# Tuning an antibody Fv against a Rhizobiaceae thermonuclease family protein

The surface this antibody covers is a stretch of β-strands flanked by loops. The strands offer valines, a phenylalanine and scattered charges, while one loop presents a tyrosine and a phenylalanine side by side. It belongs to our target, a thermonuclease family protein from Rhizobiaceae.

Target sequence: MAAEVLRIVDGDTLLVSARPWPQQTVEVFVRLRGIDAPEMKARCRQEREAATAARDRLVRLAGEGTSLLLTNVTGDKYFGRVVADVELPDGSNPAHDLIAAGLALPYDGGRKTSPRCGDAP

Starting Fv: VH: QVQLVQSGAEVKKPGSSVKVSCKASGGSVSFFIIHWVRQAPGQGLEWMGEILSIFGIIDYNQRFKGRVTITADESTSTAYMELSSLRSEDTAVYYCARGVTSEKKGAVDIWGQGTLVTVSS VL: DIVMTQTPLSLSVTPGQPASISCRSSQSLLDFDDIDSLHWYLQKPGQSPQLLIYEASNRASGVPDRFSGSGSGTDFTLKISRVEAEDVGVYYCMQLFSEQRTFGQGTKLEIK

This is the structural model for those sequences.
Amino acid sequence: MAAEVLRIVDGDTLLVSARPWPQQTVEVFVRLRGIDAPEMKARCRQEREAATAARDRLVRLAGEGTSLLLTNVTGDKYFGRVVADVELPDGSNPAHDLIAAGLALPYDGGRKTSPRCGDAP
Amino acid sequence: QVQLVQSGAEVKKPGSSVKVSCKASGGSVSFFIIHWVRQAPGQGLEWMGEILSIFGIIDYNQRFKGRVTITADESTSTAYMELSSLRSEDTAVYYCARGVTSEKKGAVDIWGQGTLVTVSS
Amino acid sequence: DIVMTQTPLSLSVTPGQPASISCRSSQSLLDFDDIDSLHWYLQKPGQSPQLLIYEASNRASGVPDRFSGSGSGTDFTLKISRVEAEDVGVYYCMQLFSEQRTFGQGTKLEIK
Repeated sequence: MAAEVLRIVDGDTLLVSARPWPQQTVEVFVRLRGIDAPEMKARCRQEREAATAARDRLVRLAGEGTSLLLTNVTGDKYFGRVVADVELPDGSNPAHDLIAAGLALPYDGGRKTSPRCGDAP
Repeated sequence: QVQLVQSGAEVKKPGSSVKVSCKASGGSVSFFIIHWVRQAPGQGLEWMGEILSIFGIIDYNQRFKGRVTITADESTSTAYMELSSLRSEDTAVYYCARGVTSEKKGAVDIWGQGTLVTVSS
Repeated sequence: DIVMTQTPLSLSVTPGQPASISCRSSQSLLDFDDIDSLHWYLQKPGQSPQLLIYEASNRASGVPDRFSGSGSGTDFTLKISRVEAEDVGVYYCMQLFSEQRTFGQGTKLEIK
């Protein structure tokens, strides 16, 4: 499904305008499948700085006006958010870029167990 | 203006099924979330489930899982809720209601007129 | 599921006096976009529910300014500065934070 980026929320969430038909769009939040970005409101400065870096990277890759392809769209726990695979115009997947850059962790939907502030679970 | 018009009142026997329709005008049912909410006599509101059919996303209240089926037909702009294995405690007014994904965090803002379903022997 | 607890469950108010209704959630409703996914509805006698307040504090279109919402996280309040006869009905809070959407029990407002 073709979409256009309206806003980057954080390192793993975007607001997009999806266009399934020529005359109609739907605005939806998209969580990038398979990653967990640092929390923008984390208790420690180190995680907050990492969150800003992840978001800023995603803005560079897929900022406002960028065309996307959404695939494998599934529901999410938050109202108005879906989980999807995202393809950039160059064919790349921004989730893979963020992992490779060390800016996000792989995430399968389970409990988050790798805190960035050094606190052990 | 989007309007939601529901099918008329029904009287059902225990153990049977009911299928309530919700026709959207002024917009396509596929592009907004349709919630189903019921209200037993003298009781509060109970969420039953929702559909966002453009993405094929359907969520059910787990208390009804296995008895509730929610569908939509884009060609008629109509959503449906089917409740099976009816019991006397399923006597209620059944509402459909619209939410938009990103707007007002999907707050339900347009309600159908309600459909009274009476389950009695 | 997120439990939504309303207090009081019933409220009797002299016309022209203020009213306040509390809604408390069993966990924070602040979402990924820093918005509380908490909404208030009024169901007048014999009618479908109608949206009053969305995202904790925003009045829906056509809702009089005597209605206001406040709070964040787990504690939310609906206030009516001067109760009028048409305000009679049952008030519900609803959370859309969790995929298992839930309502509060309702607060019945009556005129004394």

All structures and binding outcomes here come from computation, and none from measurement. Antibody residues are marked HC (heavy chain) or LC (light chain) and numbered sequentially along each chain. Unmarked residues belong to the target. Each variant is built on, and compared with, the current lead, which is initially the starting Fv.

## Variant 1: LC D33L

LC D33, in CDR-L1, forms a salt bridge with R7 and rests against F29. Changing it to leucine is predicted to be harmless but brings no gain, so the current lead stays.

The leucine touches V9 and F29, while HC E103 picks up the R7 salt bridge and meets F29. HC H35 loses F79, and HC S102 loses E27. These gains and losses may cancel.

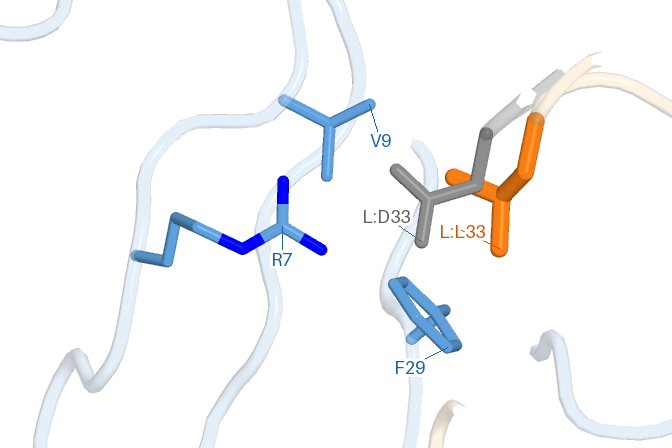
LC D33L beside R7, V9 and F29, with the old side chain gray, the new one orange and target residues blue. Each close-up shows one of several predicted models, with close polar atoms joined by dashes; a bond that most other predictions lack is treated as absent in the text.

## Variant 2: HC F55L and HC G106W

HC F55, in CDR-H2, lies on a hydrophobic patch of M1, V26, V28, V73 and V82. HC G106, in CDR-H3, only grazes F79. The pair comes out far behind in the prediction.

No reliable bound structure emerges. Leucine may cover too little of the patch, or tryptophan may fit its loop poorly.

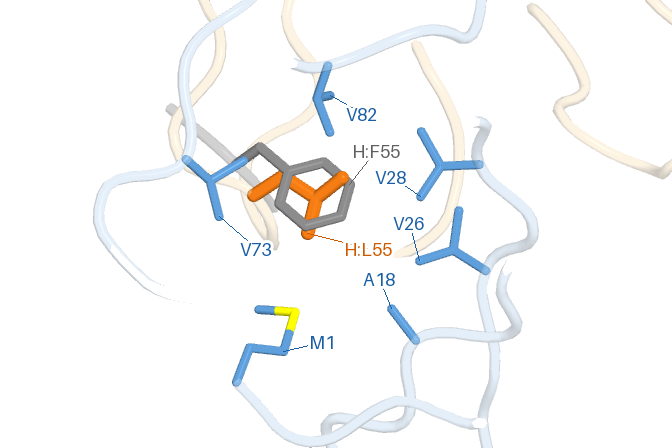
HC F55L among M1, V26, V28, V73 and V82.

## Variant 3: HC G106D and LC F32V

HC G106 sits at the edge of F79, while LC F32, in CDR-L1, nestles among T13, F29, Y78 and R81. Together these mutations are predicted to be very harmful.

The binding geometry becomes uncertain. Valine probably cannot span the space the ring fills, though the added aspartate could also matter.

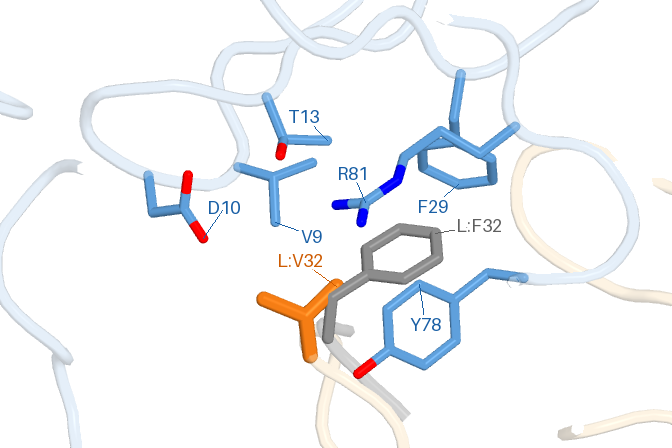
LC F32V overlaid on the current lead's pose, near T13, F29, Y78 and R81.

## Variant 4: LC F32W

Here the ring touching T13, F29, Y78 and R81 grows into tryptophan, with nothing else changed. The variant falls far behind in the prediction.

There is no trustworthy pose to inspect, but the result suggests that being aromatic is not enough and that ring shape matters.

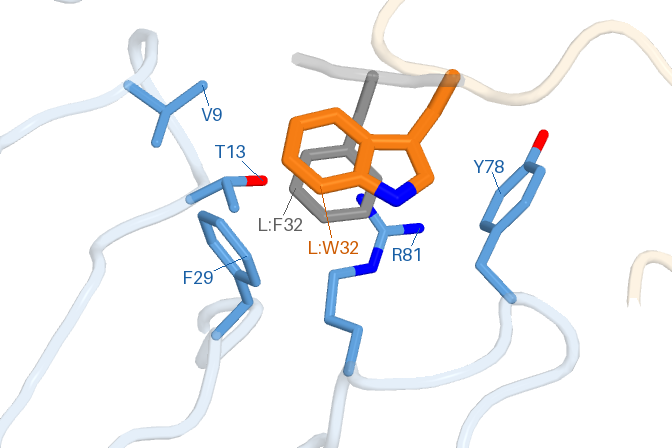
LC F32W with V9, T13, F29, Y78 and R81.

## Variant 5: HC L52F

HC L52, in CDR-H2, makes no consistent contact with the target. With phenylalanine there, the design comes out ahead in the prediction and becomes the current lead.

The new ring reaches V26, plausibly extending the hydrophobic coverage that HC F55 provides. Elsewhere, LC D33 gains contact with V9, and HC S102 gives up its hydrogen bond to E27.

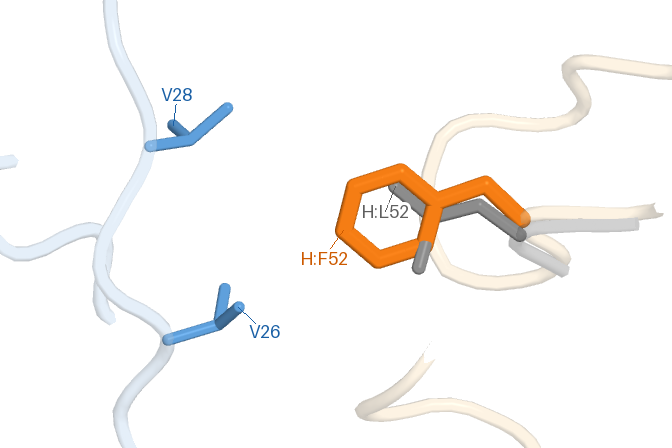
HC L52F next to V26 and V28.

## Variant 6: LC D33L

In the current lead, LC D33 pairs with R7 and touches both V9 and F29. Leucine comes out about level in the prediction and is not kept.

It retains V9 and F29 but loses the salt bridge, while HC E103 gains contact with F29. The charge at LC 33 appears dispensable, at least when a hydrophobic side chain replaces it.

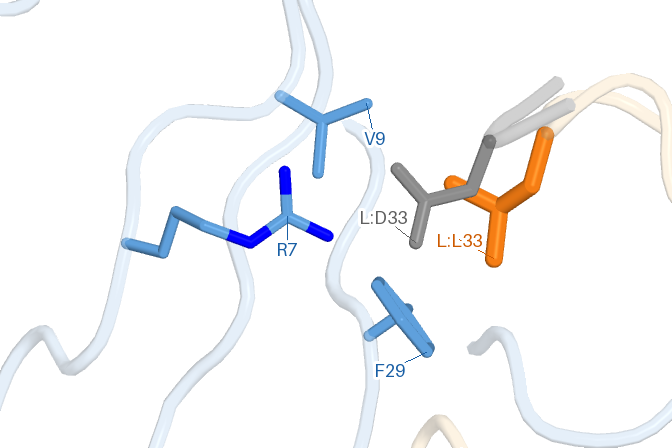
LC D33L alongside R7, V9 and F29.

## Variant 7: HC E103R and LC F32E

HC E103, in CDR-H3, just brushes E27, and LC F32 occupies its niche between T13, F29, Y78 and R81. Reversing the first residue's charge and making the second acidic is predicted to be severely harmful.

The antibody cannot be placed with confidence. Glutamate likely makes a poor substitute for a ring, even near R81, but the two effects cannot be separated.

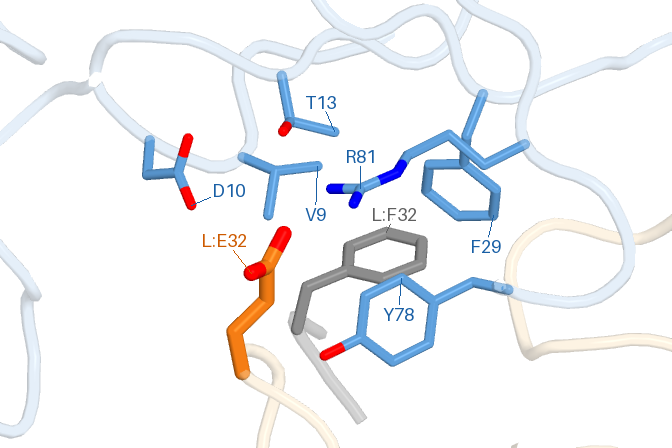
LC F32E superimposed on the current lead's pose, with T13, F29, Y78 and R81.

## Variant 8: HC T101R and LC L96I

HC T101, in CDR-H3, hydrogen-bonds to the E27 backbone and touches G80. LC L96, in CDR-L3, leans on F79 and shares a backbone hydrogen bond with it. This combination comes out behind in the prediction.

Arginine still meets G80 and isoleucine still meets F79, but both hydrogen bonds vanish, which may explain the setback. Packing between LC D33 and V9, and between LC D34 and K41, also disappears.

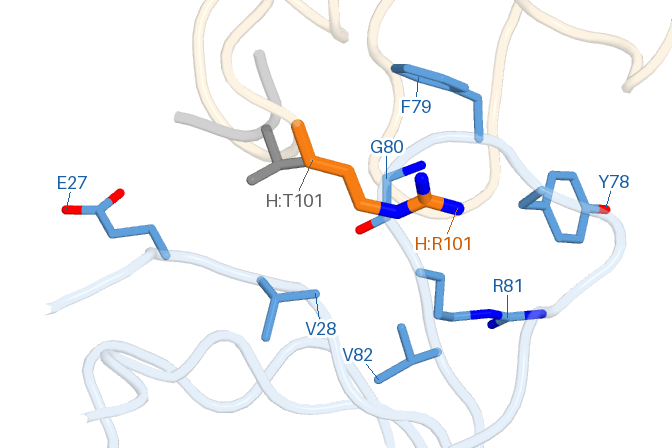
HC T101R with E27, F79, G80 and their neighbors.

## Variant 9: HC S28T and LC F32W

HC S28, in CDR-H1, skims W21 and Q24, while LC F32 contacts T13, F29, Y78 and R81. The double mutation is predicted to be harmful.

Threonine hydrogen-bonds to Q24, and tryptophan keeps the old ring's partners while adding V9. However, LC D33 loses both V9 and its R7 salt bridge. The larger ring can evidently fit in this model, but perhaps only by disturbing its loop.

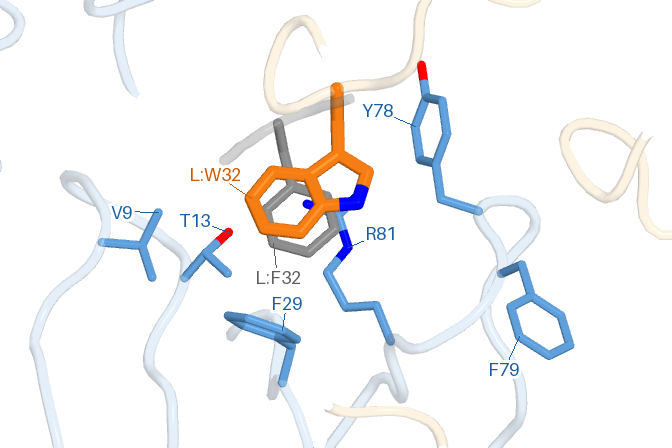
LC F32W amid V9, T13, F29, Y78, F79 and R81.

## Variant 10: HC F55H and HC T101I

HC F55 now covers M1, V26, V28 and V73, and HC T101 hydrogen-bonds to the E27 backbone beside G80. Replacing both puts the design far behind in the prediction.

No dependable pose results. Histidine brings polarity to a greasy patch and isoleucine removes a hydroxyl, so either could be responsible.

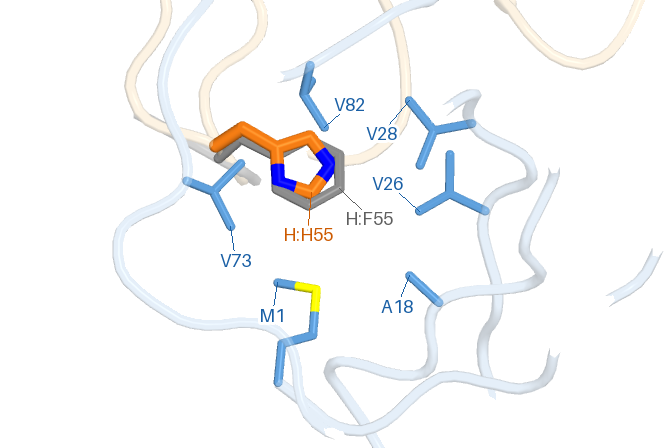
HC F55H laid onto the current lead's pose, by M1, V26, V28 and V73.

## Variant 11: LC F32L

Leucine offers T13, F29, Y78 and R81 a hydrophobic partner without a ring. On its own, this mutation is predicted to be highly harmful.

The modelled complex is too uncertain to read contacts from. Hydrophobicity alone seems unable to replace phenylalanine's flat face.

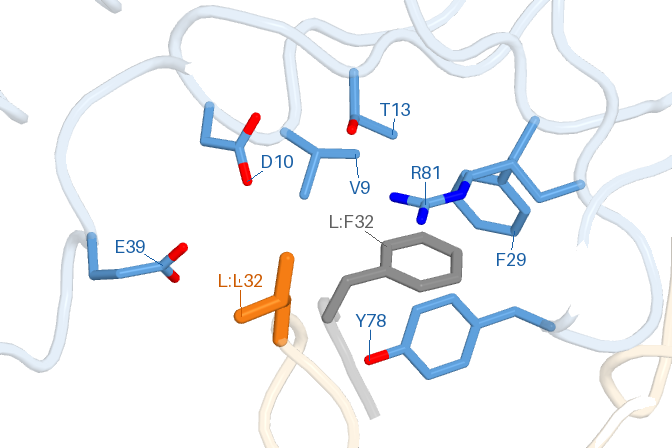
LC F32L placed on the current lead's pose, among T13, F29, Y78 and R81.

## Variant 12: LC F32Q

Glutamine puts a neutral, polar amide in place of the ring that contacts T13, F29, Y78 and R81. In the prediction, it comes out far behind.

Again no convincing pose appears. Any hydrogen bonds the amide could offer presumably fail to repay the lost packing.

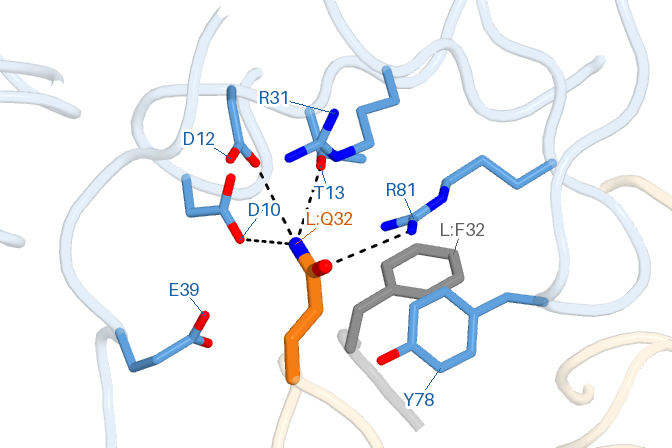
LC F32Q with D10, D12, T13, R31, E39, Y78 and R81.

## Variant 13: HC F31Q and HC G106R

HC F31, in CDR-H1, spreads across P20, W21, Q24, T25 and V26, whereas HC G106 hardly reaches F79. The pair is predicted to be helpful, and both mutations join HC L52F in the current lead.

Glutamine keeps only Q24, while arginine lies against F29 and F79. HC I54 takes over V26 from HC F55, and LC D33 loses V9. Arginine's long, positively charged side chain often suits aromatic rings, which could explain the gain, but neither mutation is tested alone.

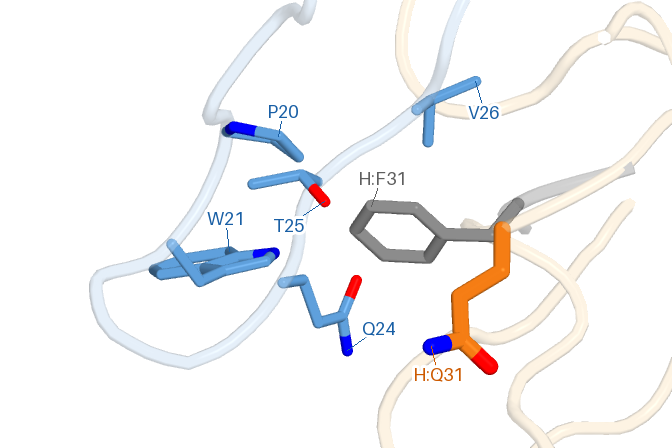
HC F31Q facing P20, W21, Q24, T25 and V26.

## Variant 14: HC E103V and LC L96Y

In this lead, HC E103 forms a salt bridge with R7, touches L15 and hydrogen-bonds through its backbone to E27. LC L96 rests on F79. The variant comes out behind in the prediction.

Valine preserves the L15 and E27 contacts, tyrosine stays on F79, and HC V108 also reaches F79. The missing salt bridge is a plausible cost, although the bulkier tyrosine may contribute.

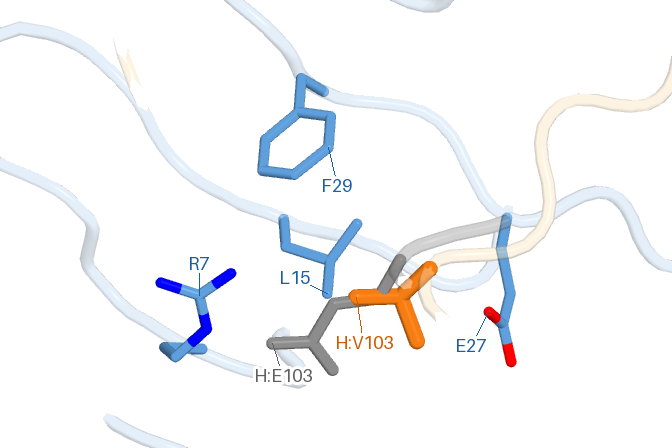
HC E103V near R7, L15, E27 and F29.

## Variant 15: HC F55Y and LC F32I

HC F55 sits against M1, V28, V73 and V82, and LC F32 against T13, F29, Y78 and R81. Mutating both is predicted to be very harmful, so the current lead stands.

The bound arrangement is unresolved. Losing the LC ring may be enough to explain this, given the single mutations there, so the effect of tyrosine's hydroxyl remains unknown.

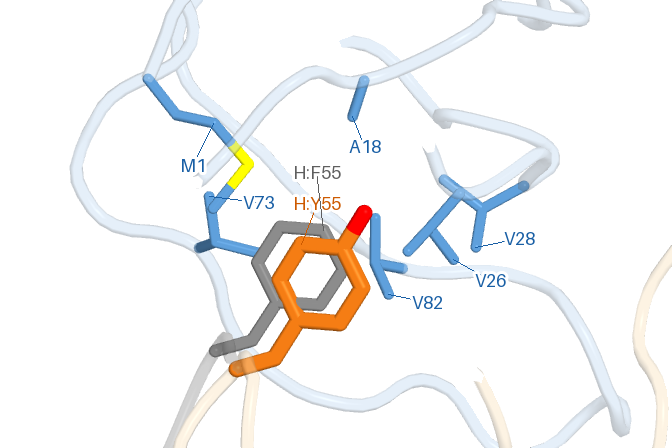
HC F55Y surrounded by M1, V28, V73 and V82.

## The resulting design: HC F31Q, HC L52F and HC G106R

Variant 13 is the best of the series. It comes out far ahead of the starting Fv in the prediction, with a confidently modelled interface.

Final Fv: VH: QVQLVQSGAEVKKPGSSVKVSCKASGGSVSQFIIHWVRQAPGQGLEWMGEIFSIFGIIDYNQRFKGRVTITADESTSTAYMELSSLRSEDTAVYYCARGVTSEKKRAVDIWGQGTLVTVSS VL: DIVMTQTPLSLSVTPGQPASISCRSSQSLLDFDDIDSLHWYLQKPGQSPQLLIYEASNRASGVPDRFSGSGSGTDFTLKISRVEAEDVGVYYCMQLFSEQRTFGQGTKLEIK

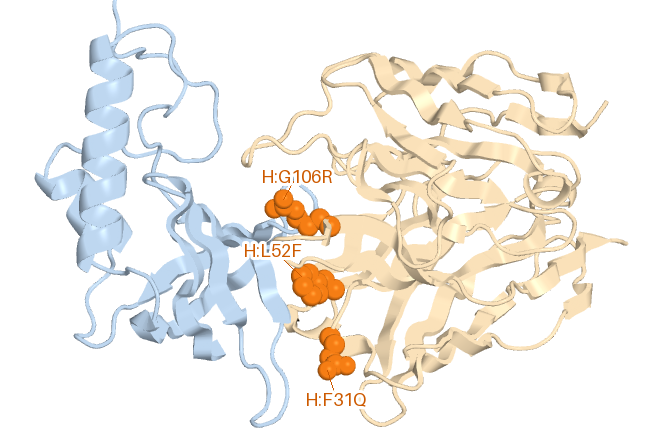
The whole final complex, with the target pale blue, the antibody pale orange and the side chains of HC F31Q, HC L52F and HC G106R as orange spheres.

## What this target wants from a binder

The predictions favor close packing around the target's aromatic residues F29, Y78 and F79. The clearest preference is for phenylalanine at LC 32, where tryptophan, leucine and glutamine each fall far behind as single mutations. LC D31 and LC F97 also flank Y78, while HC I33, HC H35, HC R106, LC L96 and LC R101 gather around F79. The support for arginine at HC 106 comes jointly with glutamine at HC 31.

On the valine-rich strands, the predictions favor a hydrophobic CDR-H2, with phenylalanine at HC 52 alongside HC I54, HC F55 and HC I57. Every variant replacing HC F55 trails badly, though each carries a second mutation.

Among the polar contacts, the models suggest keeping HC T101 for its hydrogen bond to E27 and HC E103 for its salt bridge with R7, again on evidence from paired mutations. LC 33 accepts either aspartate or leucine. For predicted binding, avoid replacing LC F32 above all, and be wary of changing HC F55 or LC L96, or of giving up those CDR-H3 polar contacts.